Student: The target is an HPr domain-containing protein from Blautia, possibly just one domain of it: MKKQTITISDLEKSCKHPFSELVGTACRFQSKILLSCGETQINAKSIMGVMAFNLSPGTSIDIIAEGPDEDMAVKAIEAFLLCR

The starting antibody Fv has a heavy chain (HC) and a light chain (LC), each numbered sequentially: VH: EVQLVESGAEVKKPGASVKVSCKASGYTVTRAFFHWVRQAPGQRLEWMGWINFYNGNTKYSQKFQDRVTITRDTSASTAYMELSSLRSEDTAIYYCARGAIPIDEGEDYSLPFYMYYWGQGTLVTVSS VL: QSALTQPASVSGSPGQSITISCTGTSSDVEGYIGVSWFQQHPGKAPKLMLYDVSKRPSGVSSRFSGSKSGNTASLTISGLQAEDEADYYCSSVTGSRKWVFGGGTKLTVL

Predicted starting complex, target first:
């Protein structure tokens, strides 16, 4: 299991379709990927979960991945959420 | 057993504002979204906007964004919708709706974003 | 601007199955997502019958089922009963997290 805490950048200014692109990025990996903020935890591979999650700029969240490619999954999701 | 209770019917003149409240009964829930939906007599449902109860962020329909303000009071488990510059075509029933919170591990974590529970509706009449 | 198109009315006899369609167009995403279906009896608030295309809330009969193919979602009601006579609305969320409703379908049970 790999966990990384990050502060989200302004995704809607950086990306035309941030929610679908986040889900698309997550779906490239075999690992289970969760995003967590406070008591809320969602599957990053679920478009409706991502829509329901607090992706506001400046929000501190945890990226949690578990699986054979967990290290690469966390890095990719982190890069996306930081607009890199 | 979530119940959403809206404030009573209102009669307003053109140009006025109205503020409708929606109180959720039972346990205070900060993870859910509250939605406001209106329905003019004989017309379709129109989504007006939502508020994320956790952080207070809102999203509005383009049609209403210049006139609608949605707020919340988390300690009272209450959402509010204020519509300004009222016109006769704003005569409608105004519903609040709230997401559900998944209680089982297998339930959909997106449930808080859907319009799962509904209030009884508040009739707002705009006439001169 | 995204829109959801439903037939204005459908009818069926008790015991039959009927299907109500909901077709969307969107330049933001391929088809609408999070498709929900609501039943509304006259003078009553809407009731959620299906969410995320095919998932049923607690207490909703398995006679109500949903599917989606391309940009068209479908609500199917099997074993029609008199109390199924109501207005039915689909809804969906756009890529910018705004919800839209279809125009509604009046179901008559003959």
């Amino acid at each position: 299991m790999k966990k990384q805490t990050i502060t989200i950048s302004d995704l809607e200014k950086s990306c035309k379709h941030p929610f679908s692109e986040l889900v698309g990025t997550a779906c490239r990996f075999q690992s289970k990927i969760l995003l967590s903020c406070g008591e809320t935890q969602i599957n990053a591979k679920s478009i409706m979960g991502v829509m329901a999650f607090n992706l506001s700029p400046g929000t501190s969240i945890d990226i949690i991945a578990e699986g054979p490619d967990e290290d690469m999954a966390v890095k990719a999701i982190e890069a996306f959420l930081l607009c890199r | 057993e979530v119940q959403l209770v809206e404030s009573g019917a209102e009669v307003k003149k053109p140009g006025a504002s109205v503020k409708v409240s929606c109180k959720a009964s039972g346990y205070t829930v900060t993870r859910a979204f509250f939605h406001w939906v209106r329905q003019a007599p004989g017309q379709r449902l129109e989504w007006m906007g939502w508020i994320n109860f956790y952080n207070g962020n809102t999203k509005y329909s383009q049609k209403f964004q210049d006139r609608v303000t949605i707020t919340r009071d988390t300690s009272a488990s209450t959402a509010y919708m204020e519509l300004s510059s009222l016109r006769s075509e704003d005569t409608a029933i105004y519903y609040c709706a709230r997401g559900a919170i998944p209680i089982d591990e297998g339930e959909d974590y997106s449930l808080p974003f859907y319009m799962y529970y509904w209030g009884q509706g508040t009739l707002v009449t705009v006439s001169s | 601007q995204s829109a959801l198109t439903q037939p204005a009315s459908v009818s069926g006899s008790p015991g039959q199955s009927i299907t109500i369609s909901c077709t969307g167009t969107s330049s933001d995403v391929e088809g609408y997502i999070g498709v929900s279906w609501f039943q509304q009896h006259p003078g009553k608030a809407p009731k959620l019958m299906l969410y995320d295309v095919s998932k049923r809330p607690s207490g909703v009969s398995s006679r109500f089922s949903g599917s989606k193919s391309g940009n068209t979602a479908s609500l199917t009601i099997s074993g029609l009963q008199a109390e199924d006579e109501a207005d039915y609305y689909c809804s969906s969320v756009t890529g910018s997290r705004k919800w839209v409703f279809g125009g509604g379908t009046k179901l008559t049970v003959l």

Where does it sit?

Tutor: On a helical patch around target Met48, Met51 and Ala52, bordered by a strand carrying Gln41 and a loop carrying Asn54 and Ser56. All the structures and binding outcomes we discuss are computed, not measured.

Student: What happens with arginine in place of HC Asn52 and asparagine in place of HC Tyr109?

Tutor: Predicted affinity is higher, and this mutant becomes the template. In CDR-H2, Asn52 has no stable contact, whereas the longer arginine hydrogen-bonds to the backbone of target Ala52 and Phe53. In CDR-H3, position 109 trades packing against target Ile42 for a hydrogen bond to the Gln41 backbone. Either mutation could be responsible.

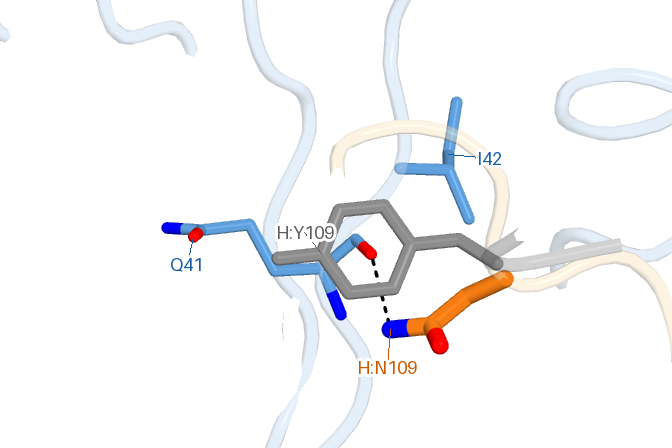
Asparagine in place of HC Tyr109 near target Gln41 and Ile42, with the old side chain gray, the new orange and target residues blue. The close-ups each come from a single predicted structure, whose polar contacts are dashed; the text counts only contacts that most of the models share.

Student: And glutamine in place of HC Tyr54, leucine in place of LC Gly95 and isoleucine in place of LC Ser96?

Tutor: Again predicted affinity is higher, so all three carry forward. Gln54 gives up tyrosine's hydrogen bond to target Asn54. In CDR-L3, leucine rests against target Ser20, beyond glycine's reach, and isoleucine newly grazes His17. The added nonpolar surface may help.

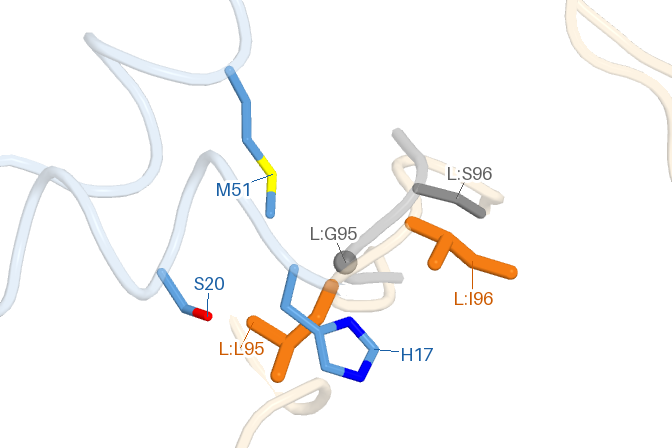
Leucine at LC 95 and isoleucine at LC 96, with target His17, Ser20 and Met51.

Student: What about tyrosine in place of HC Gln54, with glycine in place of LC Arg97?

Tutor: Predicted affinity is far lower, with no reliable pose. The template's Arg97 lies against target Phe19 and Met51 and hydrogen-bonds to the Met51 backbone. Glycine has no side chain for either job, making it the likelier cause.

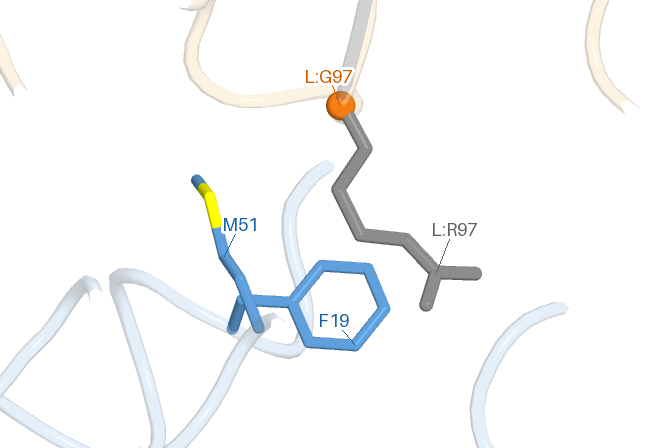
Glycine at LC 97, overlaid on the template's pose, with target Phe19 and Met51.

Student: Suppose we put aspartate in place of HC Asn109, tyrosine in place of HC Ser110 and glycine in place of LC Arg97?

Tutor: That gives much lower predicted affinity and no trustworthy placement. Besides the missing arginine, aspartate lacks asparagine's hydrogen-bond donor, and tyrosine may crowd target Met48, where serine fits.

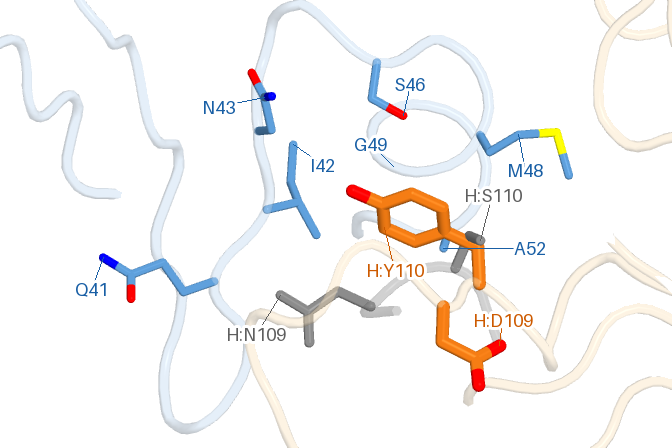
Aspartate at HC 109 and tyrosine at HC 110, with target residues including Gln41, Ile42 and Met48.

Student: How about asparagine in place of HC Arg52 and tyrosine in place of HC Gln54?

Tutor: Predicted affinity is about the same, and the template stays. Arginine's backbone hydrogen bonds disappear, while tyrosine settles against target Asn54. These may offset each other, or Arg52 may matter little. Tyr54 is tolerated here, strengthening the case against Gly97.

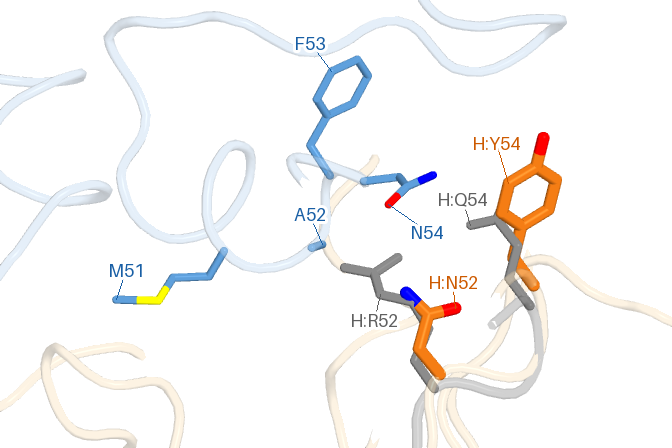
Asparagine at HC 52 and tyrosine at HC 54, with target Met51 through Asn54.

Student: And arginine in place of LC Asp52, with glycine in place of LC Leu95?

Tutor: This pair has lower predicted affinity. CDR-L2 loses aspartate's faint contact with target Met48, and position 95 loses its packing on Ser20. That fits a useful leucine, though the charge reversal could also hurt.

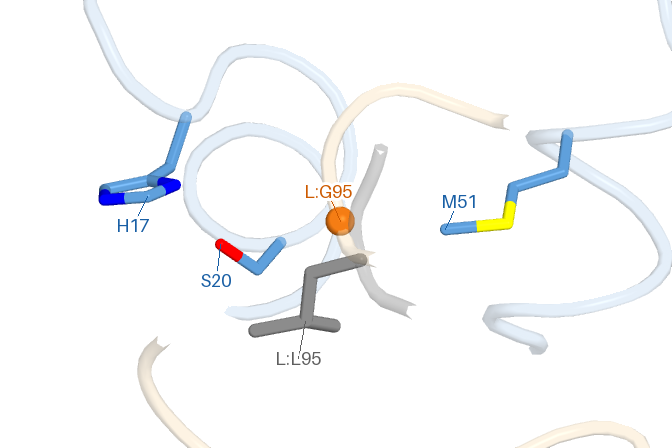
Glycine at LC 95, with target His17, Ser20 and Met51.

Student: What of histidine in place of HC Asn55, leucine in place of HC Ser110 and tyrosine in place of HC Phe113?

Tutor: Far lower predicted affinity. Histidine hydrogen-bonds to target Asn54 instead of Ser56, and HC Asn57 also loses its bond to Ser56. Leucine touches target Gly49 as well as Met48, while tyrosine keeps phenylalanine's contacts with Met48, Met51 and Ala52. The lost bonds, crowding or a buried hydroxyl could each be costly.

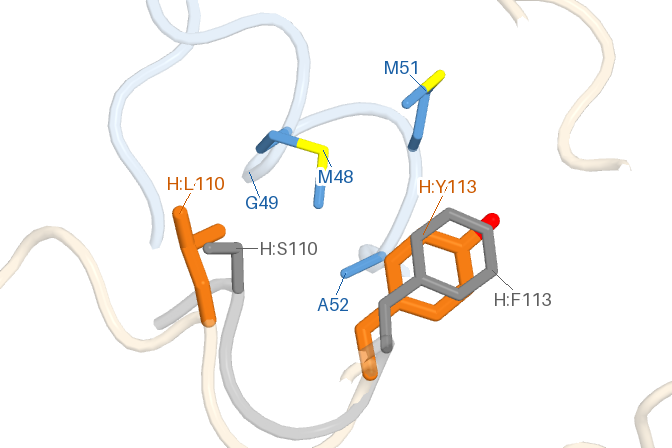
Leucine at HC 110 and tyrosine at HC 113, with target Met48, Gly49, Met51 and Ala52.

Student: Take tyrosine in place of HC Ser110 and glycine in place of LC Arg97.

Tutor: Predicted affinity is much lower, and the pose is uncertain. Asn109 is intact, so the drop needs no aspartate there. Tyrosine's effect beside target Met48 remains entangled with the loss of arginine.

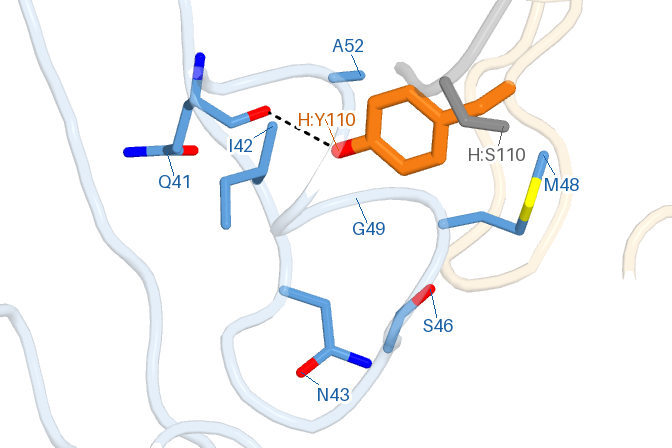
Tyrosine at HC 110, with target residues including Met48, Gly49 and Ala52.

Student: What follows from tryptophan in place of HC Phe33 and valine in place of LC Arg97?

Tutor: Predicted affinity is far lower, without a dependable pose. Tryptophan may be too large where CDR-H1's phenylalanine meets target Ala52. Valine is nonpolar but short, and cannot supply arginine's side-chain hydrogen bond.

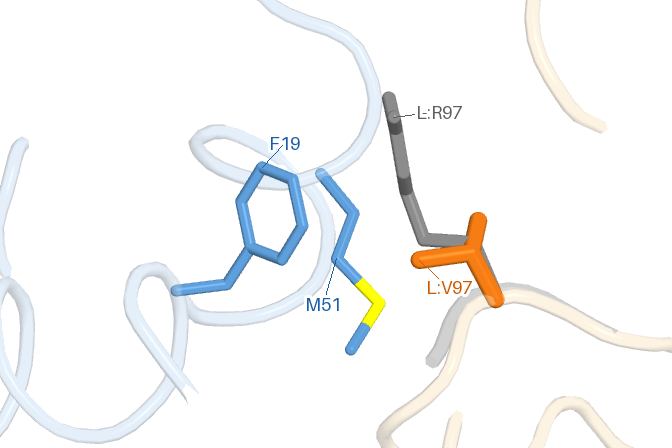
Valine at LC 97, overlaid on the template's pose, with target Phe19 and Met51.

Student: And serine in place of HC Arg52, alanine in place of LC Gly34 and isoleucine in place of LC Leu95?

Tutor: This mutant's predicted affinity is lower. Serine loses arginine's contacts, alanine presses on target Met48, which glycine only brushes, and isoleucine meets His17 and Met51 instead of Ser20. New packing need not mean a better fit.

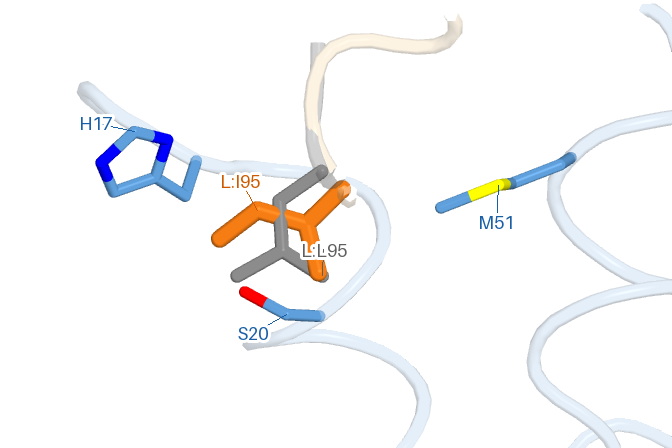
Isoleucine at LC 95, with target His17, Ser20 and Met51.

Student: How does glycine in place of HC Tyr114 fare, with isoleucine in place of LC Leu95?

Tutor: Predicted affinity is much lower, and no convincing pose emerges. Glycine removes an aromatic ring from target Met48 and may loosen CDR-H3. Ile95 allows a pose in the previous mutant, so Gly114 is the stronger suspect.

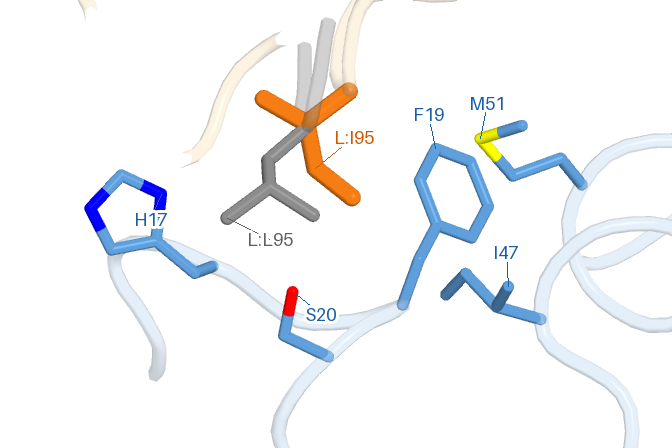
Isoleucine at LC 95, with target residues including Phe19, Ser20 and Met51.

Student: What about isoleucine in place of HC Arg52, threonine in place of HC Asn109 and asparagine in place of HC Ser110?

Tutor: Together they give far lower predicted affinity. Positions 52 and 109 both lose their hydrogen bonds to the target backbone, with threonine only skimming the strand. Asn110 still touches target Met48. Losing both polar anchors may explain it.

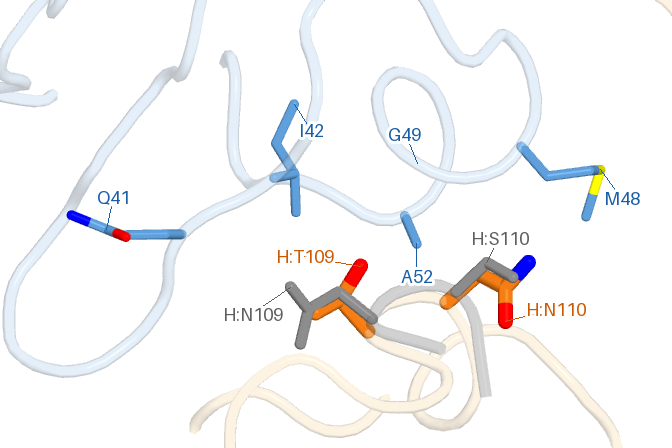
Threonine at HC 109 and asparagine at HC 110, with target residues including Gln41, Ile42 and Met48.

Student: And glutamate in place of HC Phe33, with tryptophan in place of LC Gly34?

Tutor: Predicted affinity is far lower, and the placement is unreliable. Glutamate swaps the ring against target Ala52 for a charge, while tryptophan probably lacks room beside Met48.

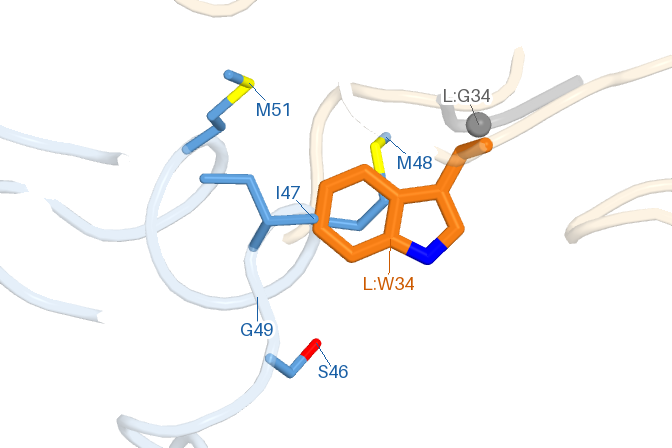
Tryptophan at LC 34, overlaid on the template's pose, with target residues including Ile47, Met48 and Met51.

Student: What comes of tyrosine in place of HC Glu105 and arginine in place of LC Lys98?

Tutor: Predicted affinity is higher, making this the template. Glutamate grazes target Gln41, tyrosine grazes Glu39, and neither residue at LC 98 has a lasting contact. Removing negative charge near Glu39 might help, but these contacts don't explain the gain.

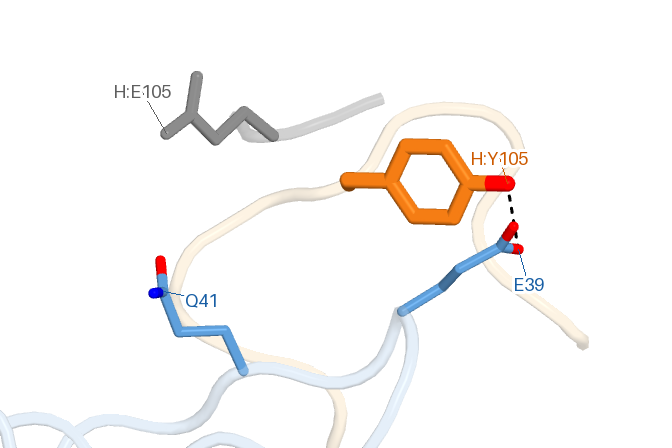
Tyrosine at HC 105, with target Glu39 and Gln41.

Student: And asparagine in place of HC Asp104, with phenylalanine in place of LC Tyr32?

Tutor: Predicted affinity is essentially unchanged, so neither is kept. Neither position steadily touches the target, before or after.

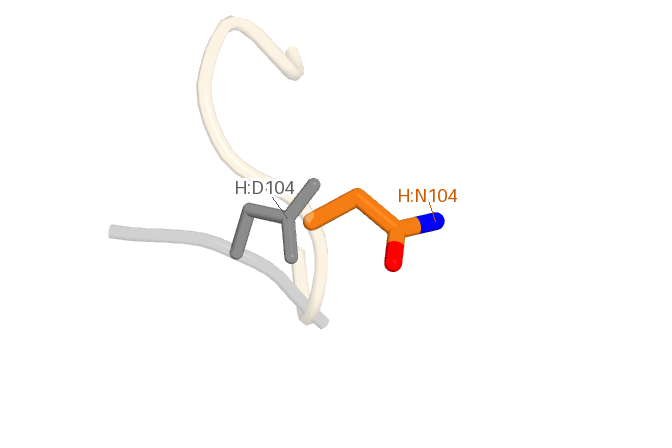
Asparagine at HC 104, with no target residue close enough to draw.

Student: Which design is best overall?

Tutor: The template carrying HC Arg52, Gln54, Tyr105 and Asn109 with LC Leu95, Ile96 and Arg98, whose predicted affinity is far higher than the starting antibody's: VH: EVQLVESGAEVKKPGASVKVSCKASGYTVTRAFFHWVRQAPGQRLEWMGWIRFQNGNTKYSQKFQDRVTITRDTSASTAYMELSSLRSEDTAIYYCARGAIPIDYGEDNSLPFYMYYWGQGTLVTVSS VL: QSALTQPASVSGSPGQSITISCTGTSSDVEGYIGVSWFQQHPGKAPKLMLYDVSKRPSGVSSRFSGSKSGNTASLTISGLQAEDEADYYCSSVTLIRRWVFGGGTKLTVL

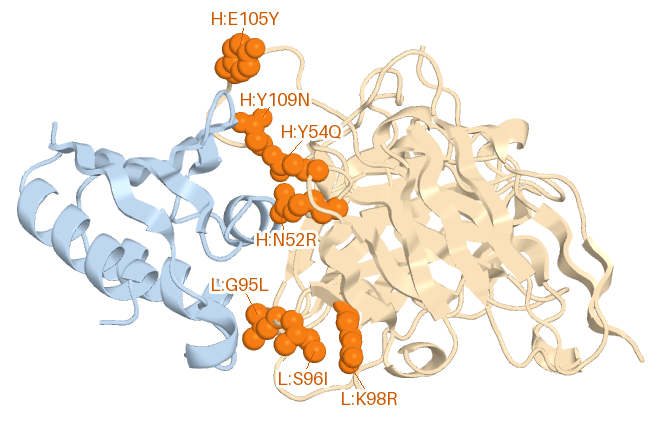
The final complex, target pale blue and binder pale orange, with side chains changed from the start as orange spheres.

Student: So what does this target want?

Tutor: The predictions favor nonpolar cover over target Met48, Met51 and Ala52, from HC Phe33, Phe113 and Tyr114 and LC Ile33, Val93 and Trp99, with small residues at HC 110 and LC 34. They favor arginine at LC 97, which in the final model also forms a salt bridge with target Glu12. Around the rim, they favor hydrogen bonds from HC Asn109 to the target's Gln41 backbone and from HC Asn55 and Asn57 to Ser56; leucine seems to suit LC 95, while HC Arg52 is less clearly needed. They disfavor shortening LC 97, stripping away those aromatic rings or adding bulk beside Met48, though no mutation is tested alone.